Designing an antibody against a HicA family toxin

The target is a type II toxin-antitoxin system HicA family toxin from Nitrososphaerota: MSLRNHDWGDIVKVLTNHFGFRVDRQKGDHDMLIHDQSRRYTTVPRHNPVKERTLKTIHFQTALEPEEFLKFV

The starting binder is an antibody Fv, with heavy and light variable domains: VH: EVQLLESGGGLVQPGGSLRLSCAASGFTISSSIMSWVRQAPGKGLEWVSAIFSYGDSTYYADSVKGRFTISRDNSKNTLYLQMNSLRAEDTAVYYCVKFLTRWRGGNLEESSSWGRGTTVTVSS VL: QSVLTQPPSVSEAPGQRVTIACSGSSSNIGRSSVSWYQQLPGKAPTLLIYYNNNRASGVSDRFSGSKSGTSASLAISGLQSEDEADYYCAAKDNIRLRWVFGGGTKVTVL

Predicted structure:
Amino acid sequence: MSLRNHDWGDIVKVLTNHFGFRVDRQKGDHDMLIHDQSRRYTTVPRHNPVKERTLKTIHFQTALEPEEFLKFV
Amino acid sequence: EVQLLESGGGLVQPGGSLRLSCAASGFTISSSIMSWVRQAPGKGLEWVSAIFSYGDSTYYADSVKGRFTISRDNSKNTLYLQMNSLRAEDTAVYYCVKFLTRWRGGNLEESSSWGRGTTVTVSS
Amino acid sequence: QSVLTQPPSVSEAPGQRVTIACSGSSSNIGRSSVSWYQQLPGKAPTLLIYYNNNRASGVSDRFSGSKSGTSASLAISGLQSEDEADYYCAAKDNIRLRWVFGGGTKVTVL
């Protein structure tokens, strides 16, 4: 399973529009997103390309499977 | 039905090695977050390691990092824990654990499945 | 020791309410959800509470969870003898990318 279009704006838009996250605050060149119901945080860099290690960290933090994400891109 | 069966435990001397196995059935381990959690005699639970579905990312507790390696063989639907440079404090029951988190438009479900455990004893 | 701090034991009479505190940090409970596990004597742990306050399937509504800041709490109301077990809080550490457990709390029904 591969995440095509590793644009940081697409990641933030999908998480906020479809997975119940909101941008809690910006810290440096990163957006900190929170899922209000669970109080889970994930951090998305505001630069492209989003590195594979960063995608793995977002996956750790959200447990969002790539298959579920790709439904909305 | 999800089933997890650990094996490979035993008695080993300090500095030795063991490889734990966890045979999984009822689901595909390659699409799951799998973990090892241990419990020393009379003590609490300690998370040891996890392997995630995306990119086979691996994560380790500080107490085992550099000594233990988590892996899986998808053709055998089996999770492994290679334990090297074993110490007395590694003595524990080792549980294989499947963690499941599902997202559905902001809805979140969580469950876990635990094996029965396999006992590792490290002593002279 | 354990990364999350729990009292080692709590006890109450049958029918009463007991609470178990779980104290963590901004990198774990503060940025992640809390789960609670029950471990009956001689058994593997089972999930009671996930996502801070959601009961796992089949879990009695006598169990409830909450989270505030970097702390969490499990409550058991209408305490019964079959509730005698060890209870563990757990969370992800979003900075160190690890799971962490509390030290466990033994619940005794008097």

At the site, the heavy CDR-H2 loop lies against a helical stretch of the target carrying E52, K56, H59 and F60. CDR-H3 reaches target F19, F21, H35 and R40, while the light loops meet target Q37, S38, Y41 and F60. Binder residues are marked heavy or light, and numbering is sequential along each chain.

Nothing here is measured in a lab: structures and outcomes alike come from a computer model's assessment of the interface. Each variant is made from the working design, the best so far, and compared with it.

1. Problem: Light K92, in CDR-L3, rests on target F60 and hydrogen-bonds to its backbone, but sits near the like charge of target R40. Is light K92Y predicted to bind more strongly or more weakly? Solution: More weakly. The model cannot place this variant reliably, though losing lysine's hydrogen bond may outweigh any relief from repulsion.

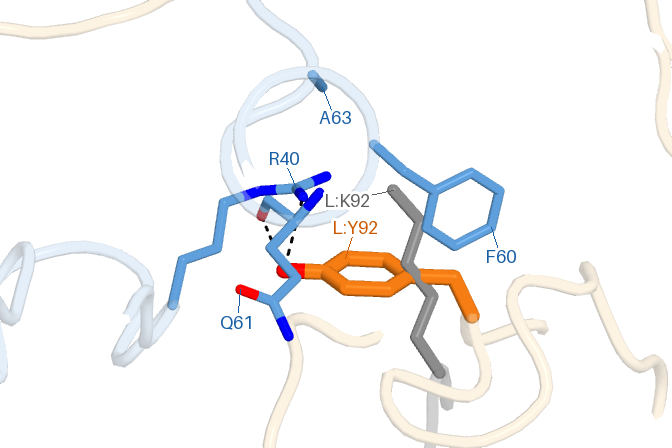
Light K92Y, with the old side chain gray, the new one orange, and target R40, F60, Q61 and A63 blue. The close-ups each come from a single predicted structure, whose polar contacts are dashed; the text counts only contacts that most of the models share.

2. Problem: Light R98, also in CDR-L3, only grazes target F60. Does light R98F leave predicted affinity intact? Solution: No, it drops. No dependable structure emerges, and so faint an original contact does not explain the loss.

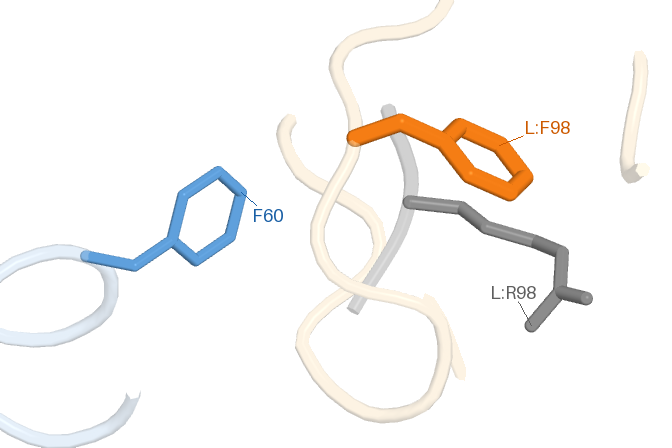
Light R98F beside target F60.

3. Problem: Light R31, in CDR-L1, lies against target Y41, and their backbones share a hydrogen bond. For modelled binding, is light R31E an upgrade or a downgrade? Solution: A downgrade. The new contacts are uncertain, but short, acidic glutamate may cover the aromatic ring less well than arginine.

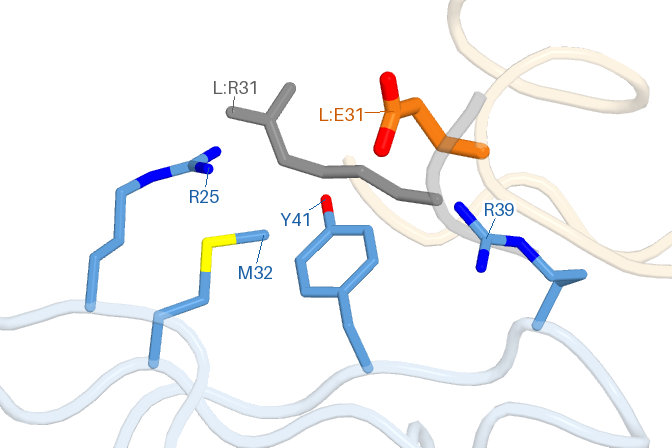
Light R31E with target R25, M32, R39 and Y41.

4. Problem: Heavy S57, in CDR-H2, touches target K56. Does heavy S57D improve predicted recognition of the target? Solution: No, recognition worsens. Aspartate could in principle pair with lysine, but there is no trustworthy structure to show such a pair or explain the decline.

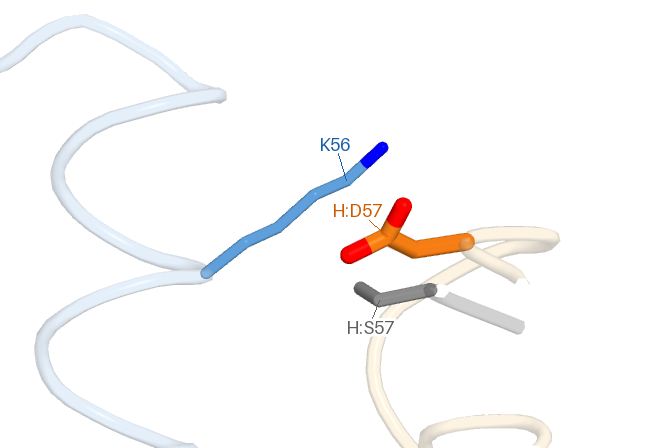
Heavy S57D beside target K56.

5. Problem: Heavy T101, in CDR-H3, sits against target A63. Should we expect heavy T101Q to be a stronger binder or a weaker one? Solution: The prediction is a weaker one. Its placement is unresolved; perhaps the longer glutamine fits poorly where compact threonine meets alanine.

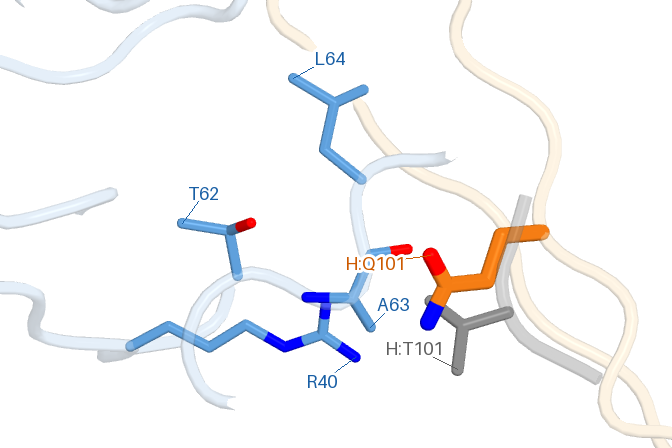
Heavy T101Q with target R40, T62, A63 and L64.

6. Problem: Heavy L108, in CDR-H3, brushes target S38 and R40. Is computed affinity preserved by heavy L108Y? Solution: No, it falls. The model settles on no clear arrangement, so crowding by the larger ring is only a possibility.

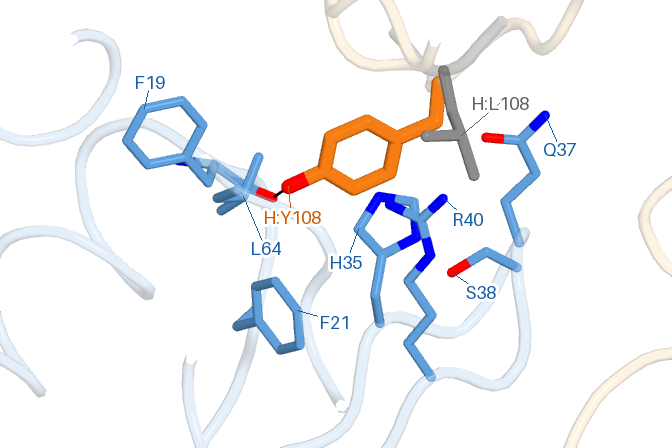
Heavy L108Y with target residues including H35, Q37, S38 and R40.

7. Problem: Light N52, in CDR-L2, hydrogen-bonds to the backbone of target S38. Is light N52D a step up or down in predicted binding? Solution: A step down. The new geometry is uncertain, but aspartate lacks asparagine's hydrogen-bond donor, which that contact may need.

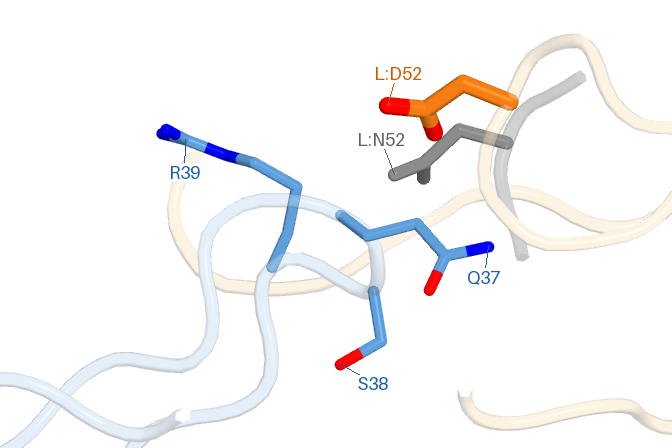
Light N52D with target Q37, S38 and R39.

8. Problem: Light R31 meets target Y41 through both packing and a backbone hydrogen bond. Does light R31Y confer better modelled recognition? Solution: No, it is about the same, and the mutation is not kept. Tyrosine preserves both contacts and adds target M32, while heavy W103 gains target H18. Set beside the glutamate result, this suggests that a broad, flat group, whether arginine's or tyrosine's, suits the position.

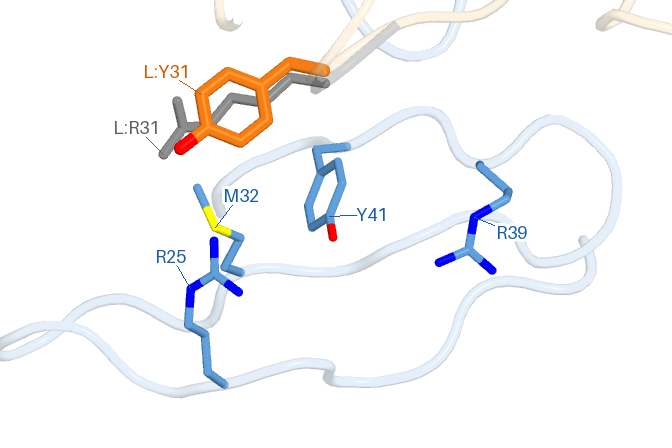
Light R31Y with target R25, M32, R39 and Y41.

9. Problem: Heavy G106, in CDR-H3, hydrogen-bonds through its backbone to target H35. Which better describes heavy G106R in the model, a stronger binder or a weaker one? Solution: A stronger binder, and it becomes the working design. Arginine keeps that bond, lies over target G20 and hydrogen-bonds to the backbones of target T16 and N17. Its long side chain probably helps by bringing donors to carbonyls that glycine cannot reach.

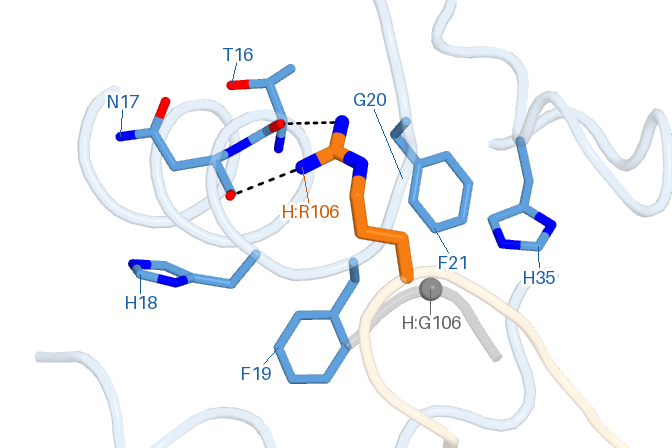
Heavy G106R with target residues including T16, N17, G20 and H35.

10. Problem: Heavy W103, in CDR-H3, nestles against target F19, H35 and L64. Does predicted affinity hold with heavy W103L? Solution: No, it drops. Leucine keeps target F19 and reaches F72, but leaves H35 and L64. Contacts shift elsewhere too, with heavy Y54 and heavy R106 each losing a hydrogen bond. The patch appears to need tryptophan's wider surface.

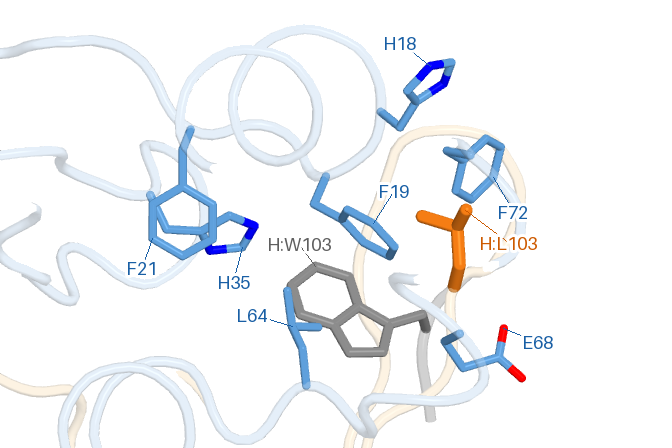
Heavy W103L with target residues including F19, H35, L64 and F72.

11. Problem: Heavy Y59, in CDR-H2, leans on target F60. Is heavy Y59V an upgrade or a downgrade for computed binding? Solution: A large downgrade. No reliable complex is found; valine is probably too short to replace the contact between aromatic rings.

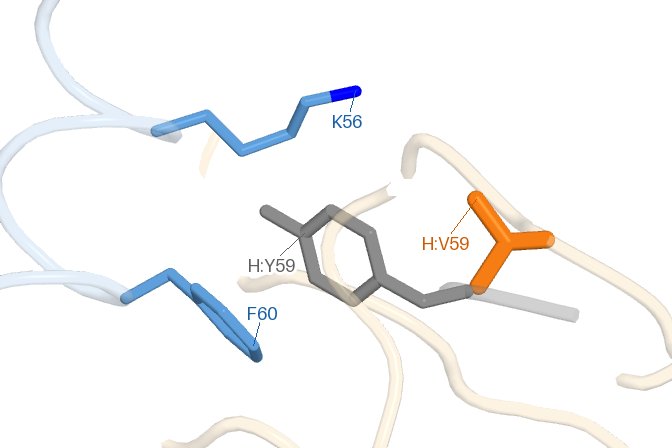
Heavy Y59V with target K56 and F60.

12. Problem: Light L97, in CDR-L3, also contacts target F60. Does light L97E improve predicted recognition? Solution: No, it worsens sharply. Glutamate still touches target F60, and light K92 gains a bond to the backbone of target Q61. However, light R31 and light S33 lose their bonds to target Y41 and R40, heavy T101 leaves target A63, and light K67 nears the like charge of target R39. In this working design, the mutation seems to unsettle the wider interface.

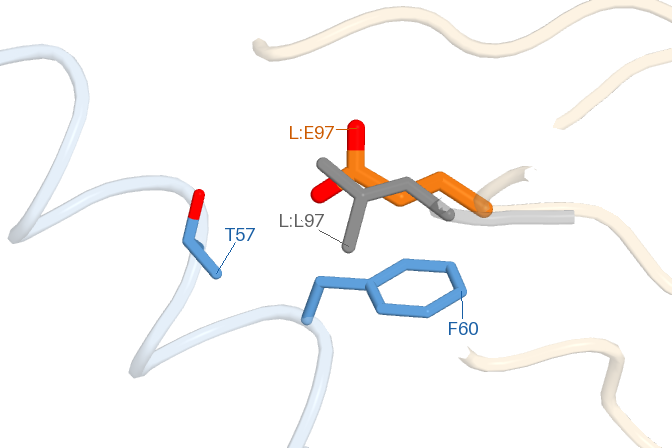
Light L97E with target T57 and F60.

13. Problem: Heavy S53, in CDR-H2, hydrogen-bonds to target H59 and E65. Does heavy S53R make a stronger or a weaker predicted binder? Solution: A weaker one. Arginine touches target E65 without forming a salt bridge, and both bonds disappear. Despite gains elsewhere, heavy F52 loses target H59 and heavy Y54 loses target L3, suggesting that the extra bulk displaces the loop.

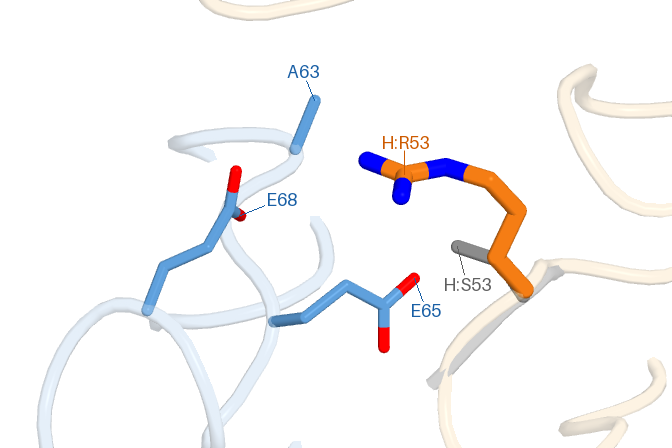
Heavy S53R with target A63, E65 and E68, the old binder overlaid on the new pose.

14. Problem: Heavy L108 now rests on target H35, and its backbone hydrogen-bonds to target Q37. Does heavy L108T leave computed affinity unchanged? Solution: No, it increases, and the mutation joins the working design. Threonine keeps the backbone bond and trades the packing for a side-chain bond to target Q37. A small polar residue probably suits this polar edge better than leucine or bulky tyrosine. Other shifts may matter too: heavy T101 gains a bond to target R40, while light R31 loses its bond to target Y41.

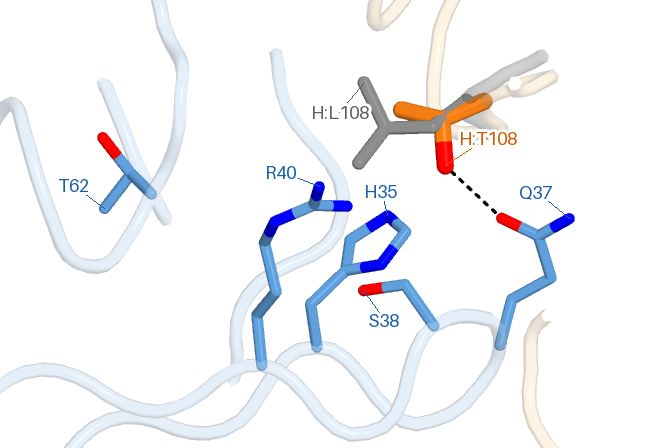
Heavy L108T with target H35, Q37, S38, R40 and T62.

15. Problem: Light Y51, in CDR-L2, covers target Q37 and S38. For predicted binding, is light Y51T an upgrade or a downgrade? Solution: An upgrade, and it is carried forward. Threonine touches the same residues, so the benefit may be indirect, with a smaller side chain letting CDR-H3 settle differently. Heavy W103 gains a hydrogen bond to the backbone of target T62, and heavy T108 replaces heavy T101 in bonding to target R40.

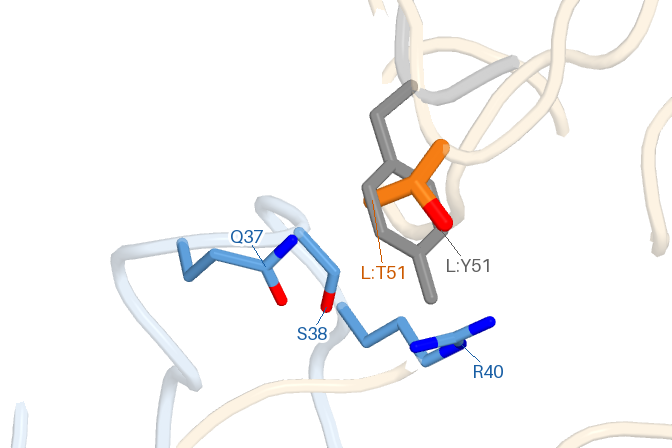
Light Y51T with target Q37, S38 and R40.

16. Problem: Light N28, in CDR-L1, makes no consistent contact with the target. Does light N28D improve modelled recognition? Solution: No, it is essentially unaffected, and the working design stands. Heavy S57 loses touch with target K56, while the aspartate finds no lasting partner, which probably explains why its charge matters little.

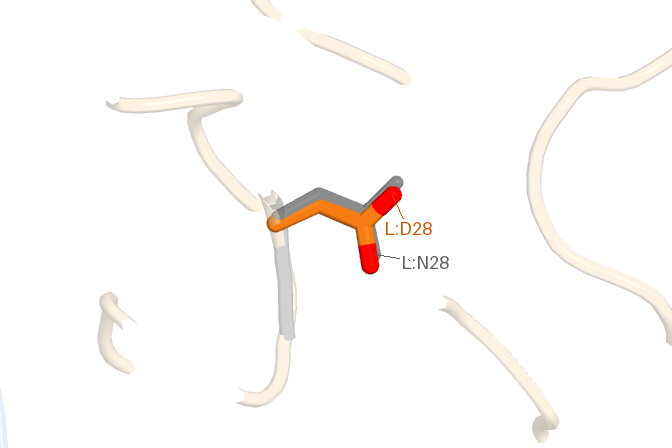
Light N28D, with no target residue near enough to draw.

17. Problem: Light L97 still lies against target F60, in a working design that now includes heavy L108T + light Y51T. Is light L97E predicted to be a stronger binder here, or a weaker one? Solution: Neither; predicted binding is about equal, and leucine stays. Glutamate keeps target F60, forms a salt bridge with target R53 and hydrogen-bonds to target T57, while light N94 loses its bond to target Q61. The new polar partners may offset the cost of the charge, suggesting that the earlier penalty depends on the rest of the binder.

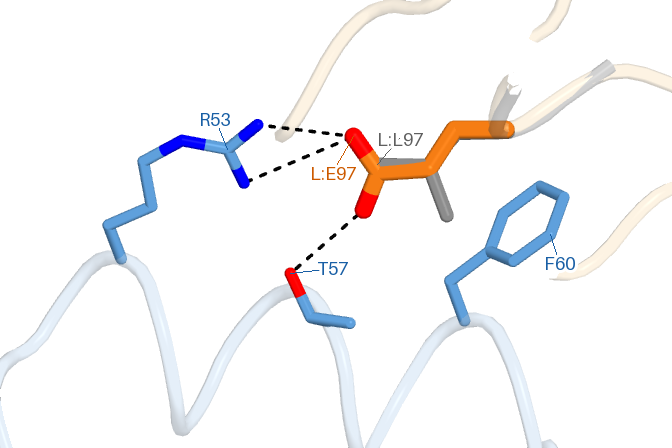
Light L97E with target R53, T57 and F60.

The best design carries heavy G106R + heavy L108T + light Y51T and is predicted to bind far better than the starting antibody: VH: EVQLLESGGGLVQPGGSLRLSCAASGFTISSSIMSWVRQAPGKGLEWVSAIFSYGDSTYYADSVKGRFTISRDNSKNTLYLQMNSLRAEDTAVYYCVKFLTRWRGRNTEESSSWGRGTTVTVSS VL: QSVLTQPPSVSEAPGQRVTIACSGSSSNIGRSSVSWYQQLPGKAPTLLIYTNNNRASGVSDRFSGSKSGTSASLAISGLQSEDEADYYCAAKDNIRLRWVFGGGTKVTVL

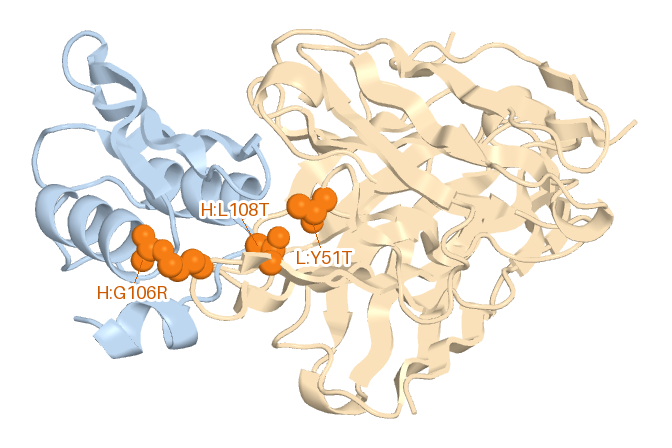
The final complex, with the target pale blue, the binder pale orange, and heavy G106R + heavy L108T + light Y51T as orange spheres.

What does this target want from a binder? The predictions favor aromatic side chains on its hydrophobic patches: heavy W103 against target F19, F21 and L64, and heavy Y59 against target F60. Heavy F52 and heavy Y54 also line the helical stretch, and heavy E110 pairs with target R40, though no variant tests these positions.

Around that core, the predictions favor well-placed hydrogen bonds. A long arginine at heavy 106 reaches the backbone of target N17, while heavy S53, light N52 and light K92 are worth keeping. Compact threonine suits heavy 101, heavy 108 and light 51, and light 31 accepts either arginine or tyrosine against target Y41.

They disfavor shrinking heavy W103 or heavy Y59, adding bulk at heavy 53, 101 or 108, and placing phenylalanine at light 98. New acidic residues bring no predicted gain, even near the target's positive charges: they hurt at heavy 57, light 31 and light 52, are neutral at light 28, and range from very costly to neutral at light 97, depending on the surrounding design.